The surface that this binder covered was a stretch of β-sheet and its adjoining loops, largely hydrophobic but interrupted by a histidine and bordered by charged side chains. It belonged to the (S)-ureidoglycine aminohydrolase cupin domain-containing protein of Paraburkholderia atlantica. Nothing was measured experimentally; all structures and binding effects were computational predictions.

Target sequence: MKVQQIKQSIALQGLEDWSTAGLARTPEIRVSEPGIYRRSVRQSEVMHFLSGRGRFTPDGEDAIHFTGGDTLFFEAHTEGTWEVEETMRKVYVIF

Starting minibinder, 82 residues: QTRRFKIRVRKQKGKITPEEYLEFARALYRLALSGLMTDPEIRAFAYVFAVAAIALSKSDGDVEVDVDVEEAVKKAEEYLLN

In silico complex, binder last:
């Protein structure tokens, strides 16, 4: 599983190692308008949605639906498609 | 094992509130406790960021935190889960 989601409940186990090269330690804010976006996550990333709604479909995997309050943990080298249904505000940190 | 960890967090006035930073800190803390973060450096960041977010809520500017990771875990548990 390349992408893991936490629905404000205790998350499942099972992580891969990641590289610290180029690590940004300061969380950043991003706002994305509705639309379809192709994203490549090269480093491990934690992303928490402050508001919005949509889904992320990792290549070859089932879609992961998210709303405000949800958290995604991306393993390094995750490829997928974002479908943003409501304007998405998120805070994220890349490791 | 003694792990010291230093982070710097910018106050992003107008972009994110201290309360939203605390919400993110809780999400990171829960993720660190879940066992999903097997890399100890990533877990250390999660614990120390909780301390930094608390400090940021009380500060006018940027916050730099340099703490022992075990102490950060205790502070995060005390403040974020109660």
């Amino acid at each position: 599983m390349k992408v893991q989601q936490i629905k404000q409940s205790i998350a499942l186990q099972g992580l891969e190692d990641w590289s610290t090269a180029g690590l940004a330690r300061t969380p950043e804010i991003r706002v994305s308008e509705p639309g379809i976006y192709r994203r490549s996550v090269r480093q491990s990333e934690v992303m928490h949605f402050l508001s919005g709604r949509g889904r992320f479909t990792p290549d070859g995997e089932d879609a992961i639906h998210f709303t405000g309050g949800d958290t995604l943990f991306f393993e390094a080298h995750t490829e997928g498609t974002w479908e943003v249904e409501e304007t998405m505000r998120k805070v994220y940190v890349i490791f | 094992q003694t792990r010291r960890f230093k982070i710097r967090v910018r106050k992003q006035k107008g972009k994110i509130t201290p309360e939203e930073y605390l919400e993110f800190a809780r999400a990171l803390y829960r993720l660190a406790l879940s066992g999903l973060m097997t890399d100890p450096e990533i877990r250390a960041f999660a614990y120390v960021f909780a301390v930094a977010a608390i400090a940021l809520s009380k500060s006018d500017g940027d916050v730099e935190v340099d703490v022992d990771v075990e102490e950060a875990v205790k502070k995060a548990e005390e403040y974020l889960l109660n």

Each mutant was made by editing the running best binder, initially the starting design, and was compared with it.

## Position 33

Phenylalanine in place of Leu33 was disfavored by the calculation. This leucine, in the binder's first helix, had no stable contact with the target, yet the mutant could not be placed reliably. No lost contact explained the result, and the leucine stayed.

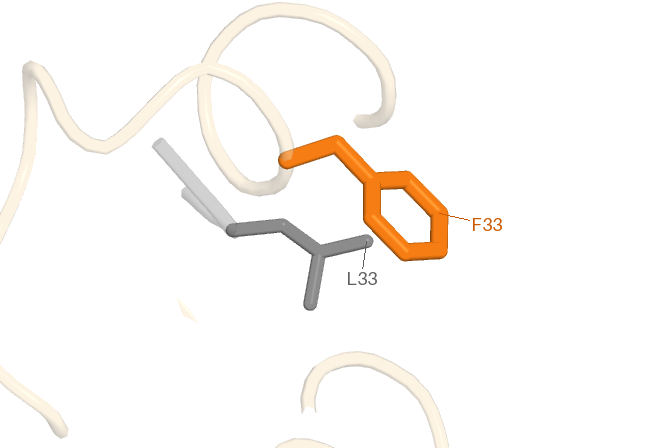
Phenylalanine (orange) in place of Leu33 (gray), overlaid on the earlier pose, with no target residue (blue in other close-ups) near enough to draw. The close-ups each come from a single predicted structure, whose polar contacts are dashed; some don't hold up in repeat predictions, and the text doesn't count them.

## Position 28

Glutamine in place of Leu28 was strongly disfavored. The leucine had rested against target Val46 from the first helix, whereas the mutant had no dependable binding position. Burying a polar amide against a hydrophobic strand residue was probably costly.

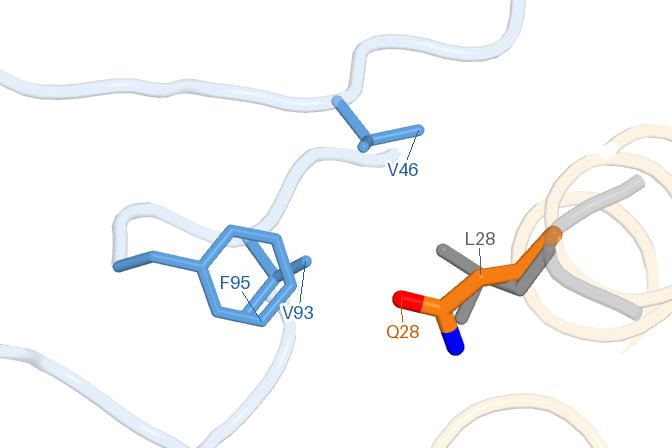
Glutamine in place of Leu28, overlaid on the earlier pose beside target Val46, Val93 and Phe95.

## Positions 12 and 49

Proline in place of Gln12, together with alanine in place of Phe49, was heavily disfavored by the calculation. Both original residues had engaged target Pro27: the loop glutamine hydrogen-bonded to its backbone, and the phenylalanine leaned on it from the second helix. Weakening both holds may explain why the mutant's placement became uncertain, though neither edit could be blamed alone.

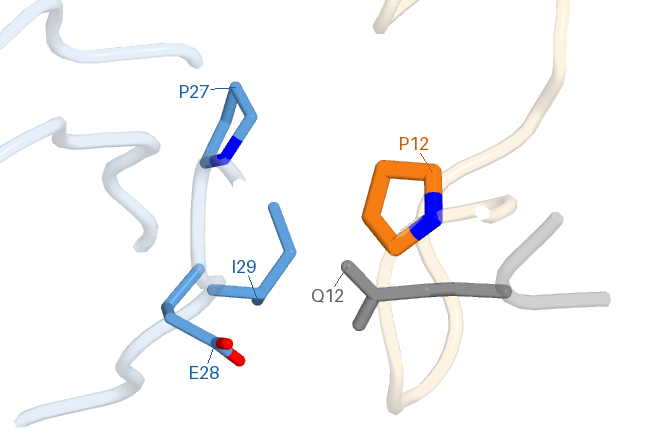
Proline in place of Gln12, overlaid on the earlier pose beside target Pro27, Glu28 and Ile29.

## Position 23

With phenylalanine in place of Glu23, the design was strongly disfavored. The first-helix glutamate had lain against target His48 and hydrogen-bonded to it. A phenyl ring cannot supply that bond, which may be one reason no trustworthy complex emerged.

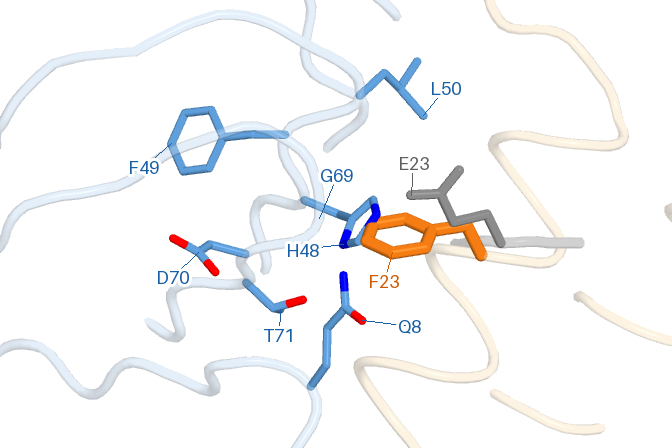
Phenylalanine in place of Glu23, overlaid on the earlier pose near target His48, Leu50 and Thr71.

## Position 36

Proline in place of Leu36 was disfavored by a wide margin. The leucine, in the loop after the first helix, had touched target Gln4, and the mutant's position was unresolved. The loss of leucine's nonpolar reach may have mattered, as may proline's restriction of the backbone.

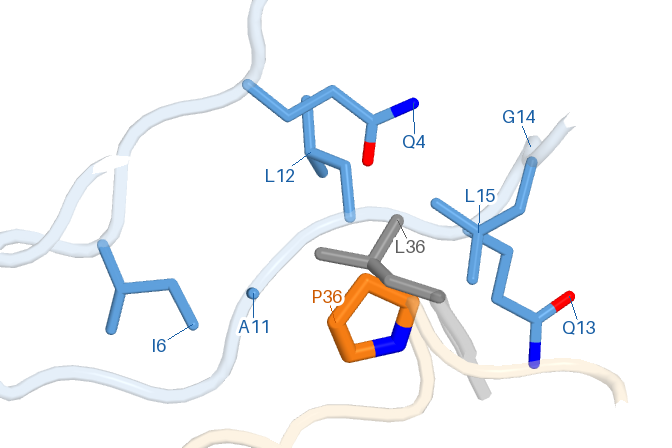
Proline in place of Leu36, overlaid on the earlier pose near target Gln4, Ile6 and Leu12.

## Positions 20 and 31

Tryptophan in place of Glu20 and tyrosine in place of Leu31 were, as a pair, strongly disfavored. In the first helix, Glu20 had formed a salt bridge with target Arg89 and touched target Leu50, while Leu31 had nestled among target Ile6, Val46 and Phe73. The mutant could not be positioned with confidence. The lost charge, the added bulk or a buried hydroxyl could each have contributed.

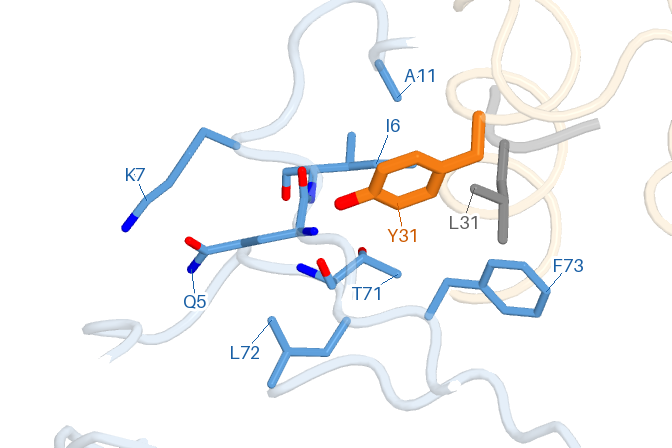
Tyrosine in place of Leu31, overlaid on the earlier pose near target Ile6, Thr71 and Phe73.

## Position 36 revisited

Lysine in place of Leu36 was sharply disfavored by the calculation. The leucine's contact with target Gln4 gave way to an ill-defined complex. Since flexible lysine and rigid proline fared alike, the simplest inference was that leucine's hydrophobic shape suited this loop.

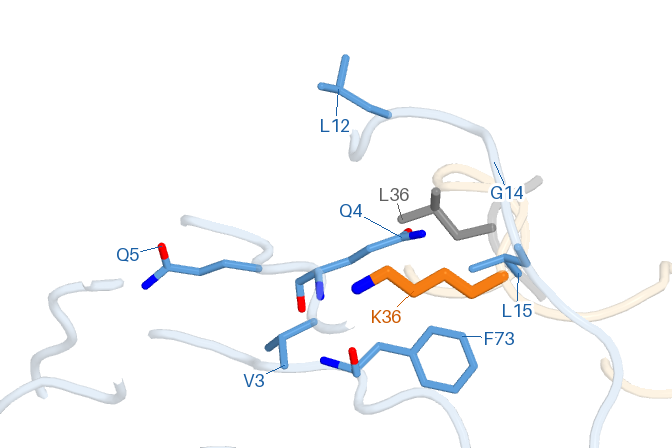
Lysine in place of Leu36, overlaid on the earlier pose near target Val3, Gln4 and Phe73.

## Position 23 revisited

The mutant with threonine in place of Glu23 was strongly disfavored, leaving the starting design as the running best. No reliable arrangement on the target was found. Threonine can hydrogen-bond, but it may have been too short to reach target His48 as glutamate had, and its branching suits helices poorly.

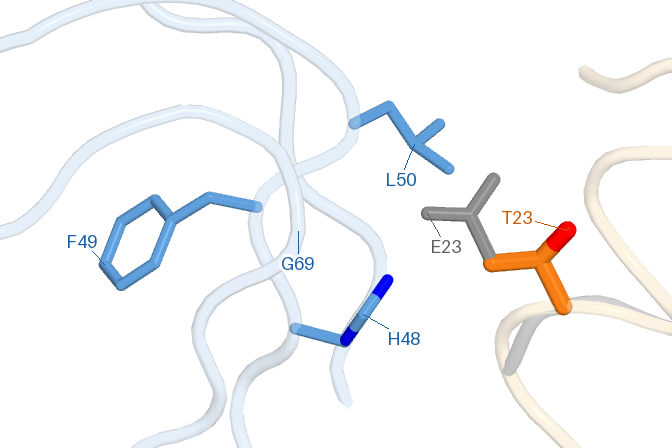
Threonine in place of Glu23, overlaid on the earlier pose beside target His48 and Leu50.

## Position 45

Lysine in place of Phe45 was favored by the calculation, and this mutant became the running best. From the second helix, the phenylalanine had contacted target Arg25, Val93 and Phe95; the lysine kept only Phe95, presumably through its aliphatic stem.

The binder also shifted. Its Val9, Met37 and Ile42 gained contacts with target Thr26, Phe95 and Phe73, respectively. Meanwhile binder Gln12 and Phe49 let go of target Pro27, and binder Glu41 lost its salt bridge to target Arg25. The benefit may therefore have come from the new seating as a whole more than from the lysine's own contact.

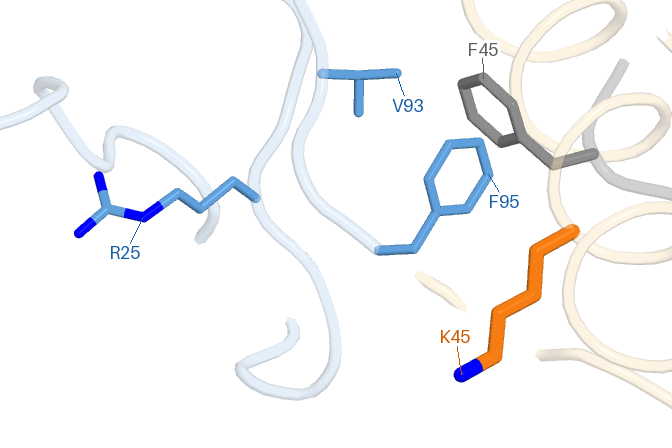
Lysine in place of Phe45, with target Arg25, Val93 and Phe95.

## Positions 23 and 56

Leucine in place of Glu23, combined with lysine in place of Leu56, was disfavored and set aside. The glutamate had hydrogen-bonded to target His48 and touched target Leu50, but the leucine merely grazed the histidine. In the second helix, Leu56 had met target Pro27, whereas the lysine found no lasting partner. Either loss could account for the outcome.

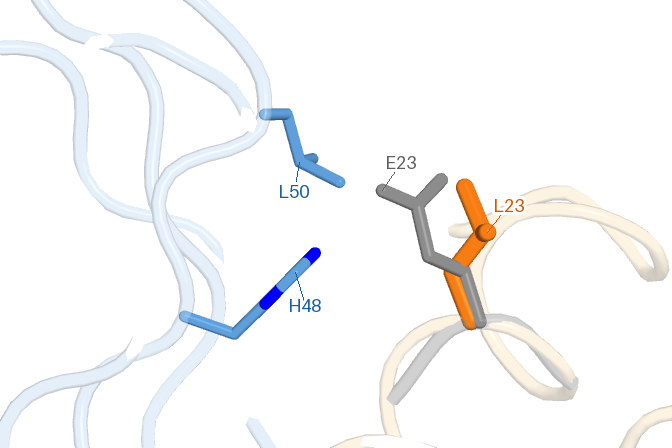
Leucine in place of Glu23, with target His48 and Leu50 and the old binder overlaid on the new pose.

## Positions 24 and 49

Leucine in place of Phe24 and tyrosine in place of Phe49 were together favored, and both entered the running best. In the first helix, the smaller Leu24 retained target Pro27, Val91 and Val93 but gave up His48 and Tyr92. Binder residue 49 kept target Val93 and Phe95 while exchanging Ala24 for Pro27.

Elsewhere, binder Arg8 gained a main-chain hydrogen bond with target Ala24, and binder Val9 left target Thr26. The edits may have jointly improved the fit around target Pro27 and Val93, but their contributions were not separated.

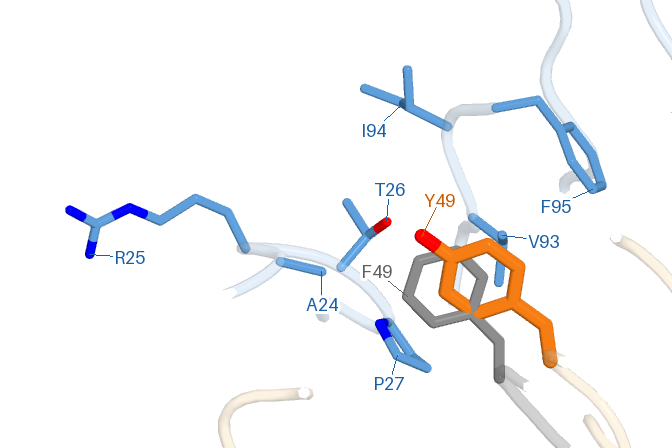
Tyrosine in place of Phe49, with target Ala24, Pro27, Val93 and Phe95.

## Positions 27 and 28

A mutant carrying lysine in place of Ala27 and phenylalanine in place of Leu28 was heavily disfavored. In the first helix, the alanine had sat against target His48 and Thr71, and the leucine against target Val46 and Val93. No convincing complex was obtained, perhaps because larger side chains did not fit where the helix lay close to the sheet.

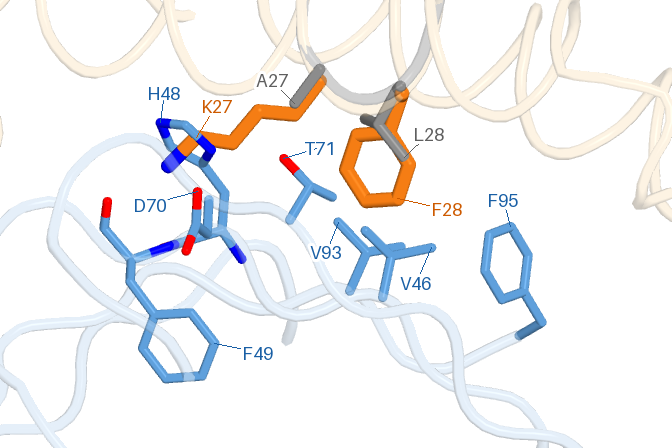
Lysine in place of Ala27 and phenylalanine in place of Leu28, overlaid on the earlier pose near target Val46, His48, Thr71 and Val93.

## Positions 27 and 62

Lysine in place of Ala27, now with glutamine in place of Asp62, was strongly disfavored by the calculation. The loop aspartate had only brushed target Leu23, and the binder's placement was again uncertain. Suspicion fell on the shared lysine, which might crowd target His48 and Thr71, although it was never tested alone.

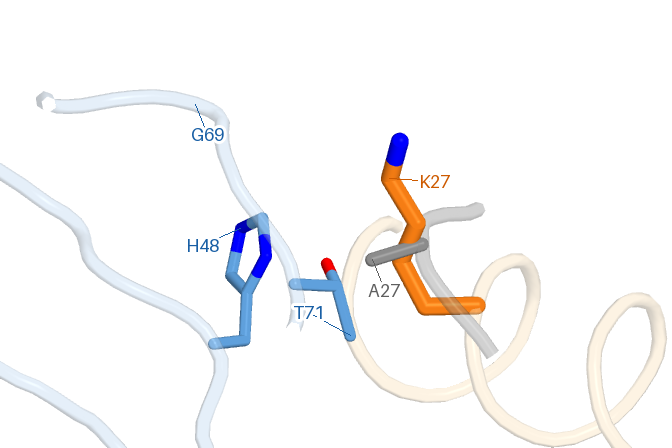
Lysine in place of Ala27, with target His48, Gly69 and Thr71.

## Positions 12 and 23

Leucine in place of Gln12 and glutamine in place of Glu23 were disfavored by a large margin, so neither was kept. Binder Gln12 had rested on target Glu28, whereas the leucine only skimmed target Gly14, Pro27 and Glu28. Binder Gln23 preserved the hydrogen bond to target His48 and lay against it. These modest changes did not fully explain so large an effect; looser loop contact or the missing negative charge may have mattered.

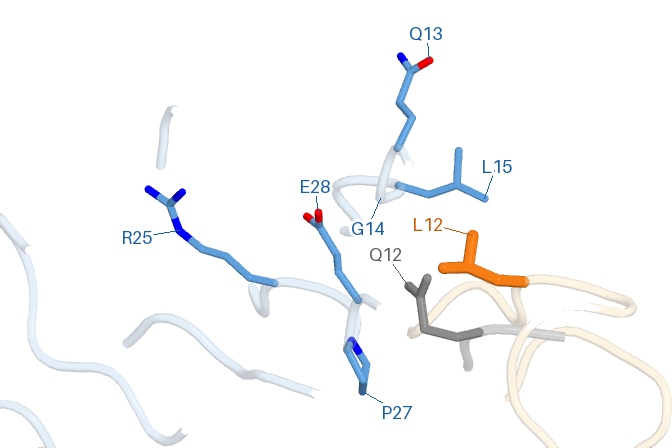
Leucine in place of Gln12, with target Gly14, Pro27 and Glu28.

## Positions 31 and 69

With phenylalanine in place of Leu31 and isoleucine in place of Val69, the design was favored by the calculation and became the running best. The ring kept the leucine's contacts with target Val46 and Phe73 and also reached target Val3 and Phe95. In the third helix, Ile69 met target Leu12, where the valine had lacked a consistent partner.

The binder shifted, its Lys15 leaving target Ile29 and its Met37 leaving target Phe95. New backbone hydrogen bonds joined binder Arg4 to target Asp17 and Trp18, and binder Lys6 to target Trp18. Fuller hydrophobic packing and strand pairing plausibly helped, though the credit belonged to the edits jointly.

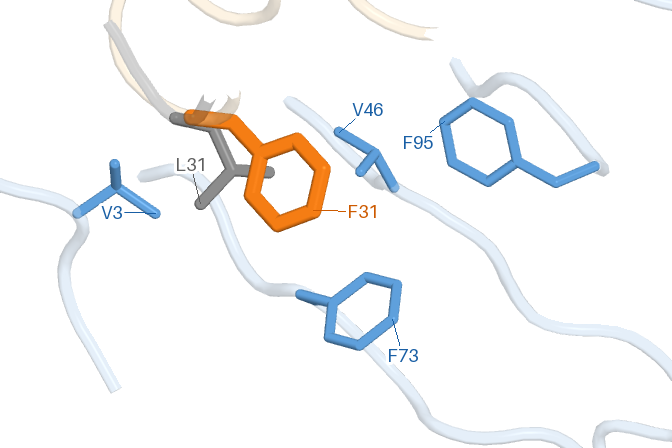
Phenylalanine in place of Leu31, with target Val3, Val46, Phe73 and Phe95 and the old binder overlaid on the new pose.

## Position 31

Glutamine in place of Phe31 was strongly disfavored and was not retained. The ring's contacts with target Val3, Val46, Phe73 and Phe95 vanished, and the glutamine lay against target Thr71 instead. The binder moved, losing the backbone bonds from its Arg4 and Lys6. This suggested that hydrophobic filling at position 31 also supported the orientation needed for strand pairing.

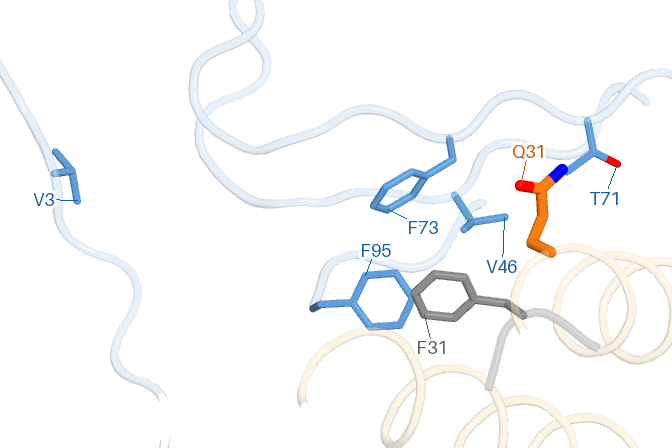
Glutamine in place of Phe31, with target Val3, Val46, Thr71, Phe73 and Phe95.

## The design and its interface

The overall best design carried leucine in place of Phe24, phenylalanine in place of Leu31, lysine in place of Phe45, tyrosine in place of Phe49 and isoleucine in place of Val69. The calculation strongly favored it over the start and predicted its interface with confidence.

Final sequence: QTRRFKIRVRKQKGKITPEEYLELARALYRFALSGLMTDPEIRAKAYVYAVAAIALSKSDGDVEVDVDIEEAVKKAEEYLLN

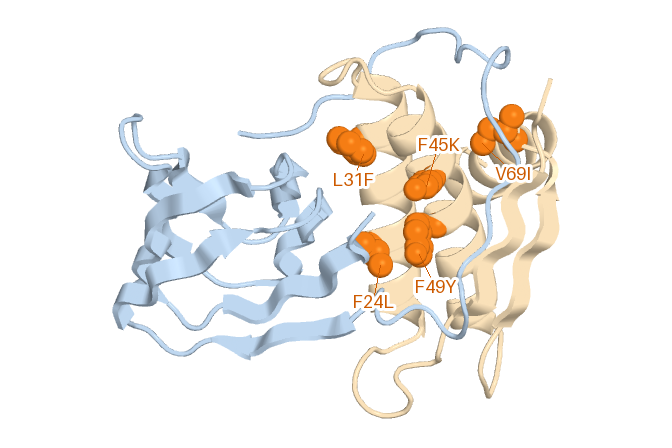
The whole final complex, with the target pale blue, the binder pale orange and side chains that differ from the start as orange spheres.

The predictions favored a hydrophobic center laid across the target's sheet. Binder Leu24 and Leu28 together covered target Pro27, Val46, Val91 and Val93, while binder Phe31 filled the patch around target Phe73 and Phe95. From the second helix, an aromatic residue at 49 and leucine at 56 met target Pro27, and lysine was preferred to phenylalanine at 45. Leucine suited loop position 36, and isoleucine at 69 extended the nonpolar contact.

Around this center, the favored designs kept Glu20 paired with target Arg89, Glu23 bonded to target His48, glutamine at 12 and a small alanine at 27. In the best of them, the backbone of binder residues 4, 6 and 8 also bonded along the target loop from Asp17 to Ala24. The predictions argued against polar side chains at 28 or 31, proline or lysine at 36 and replacement of Glu23, and, on the evidence of paired edits only, against a long, charged residue at 27.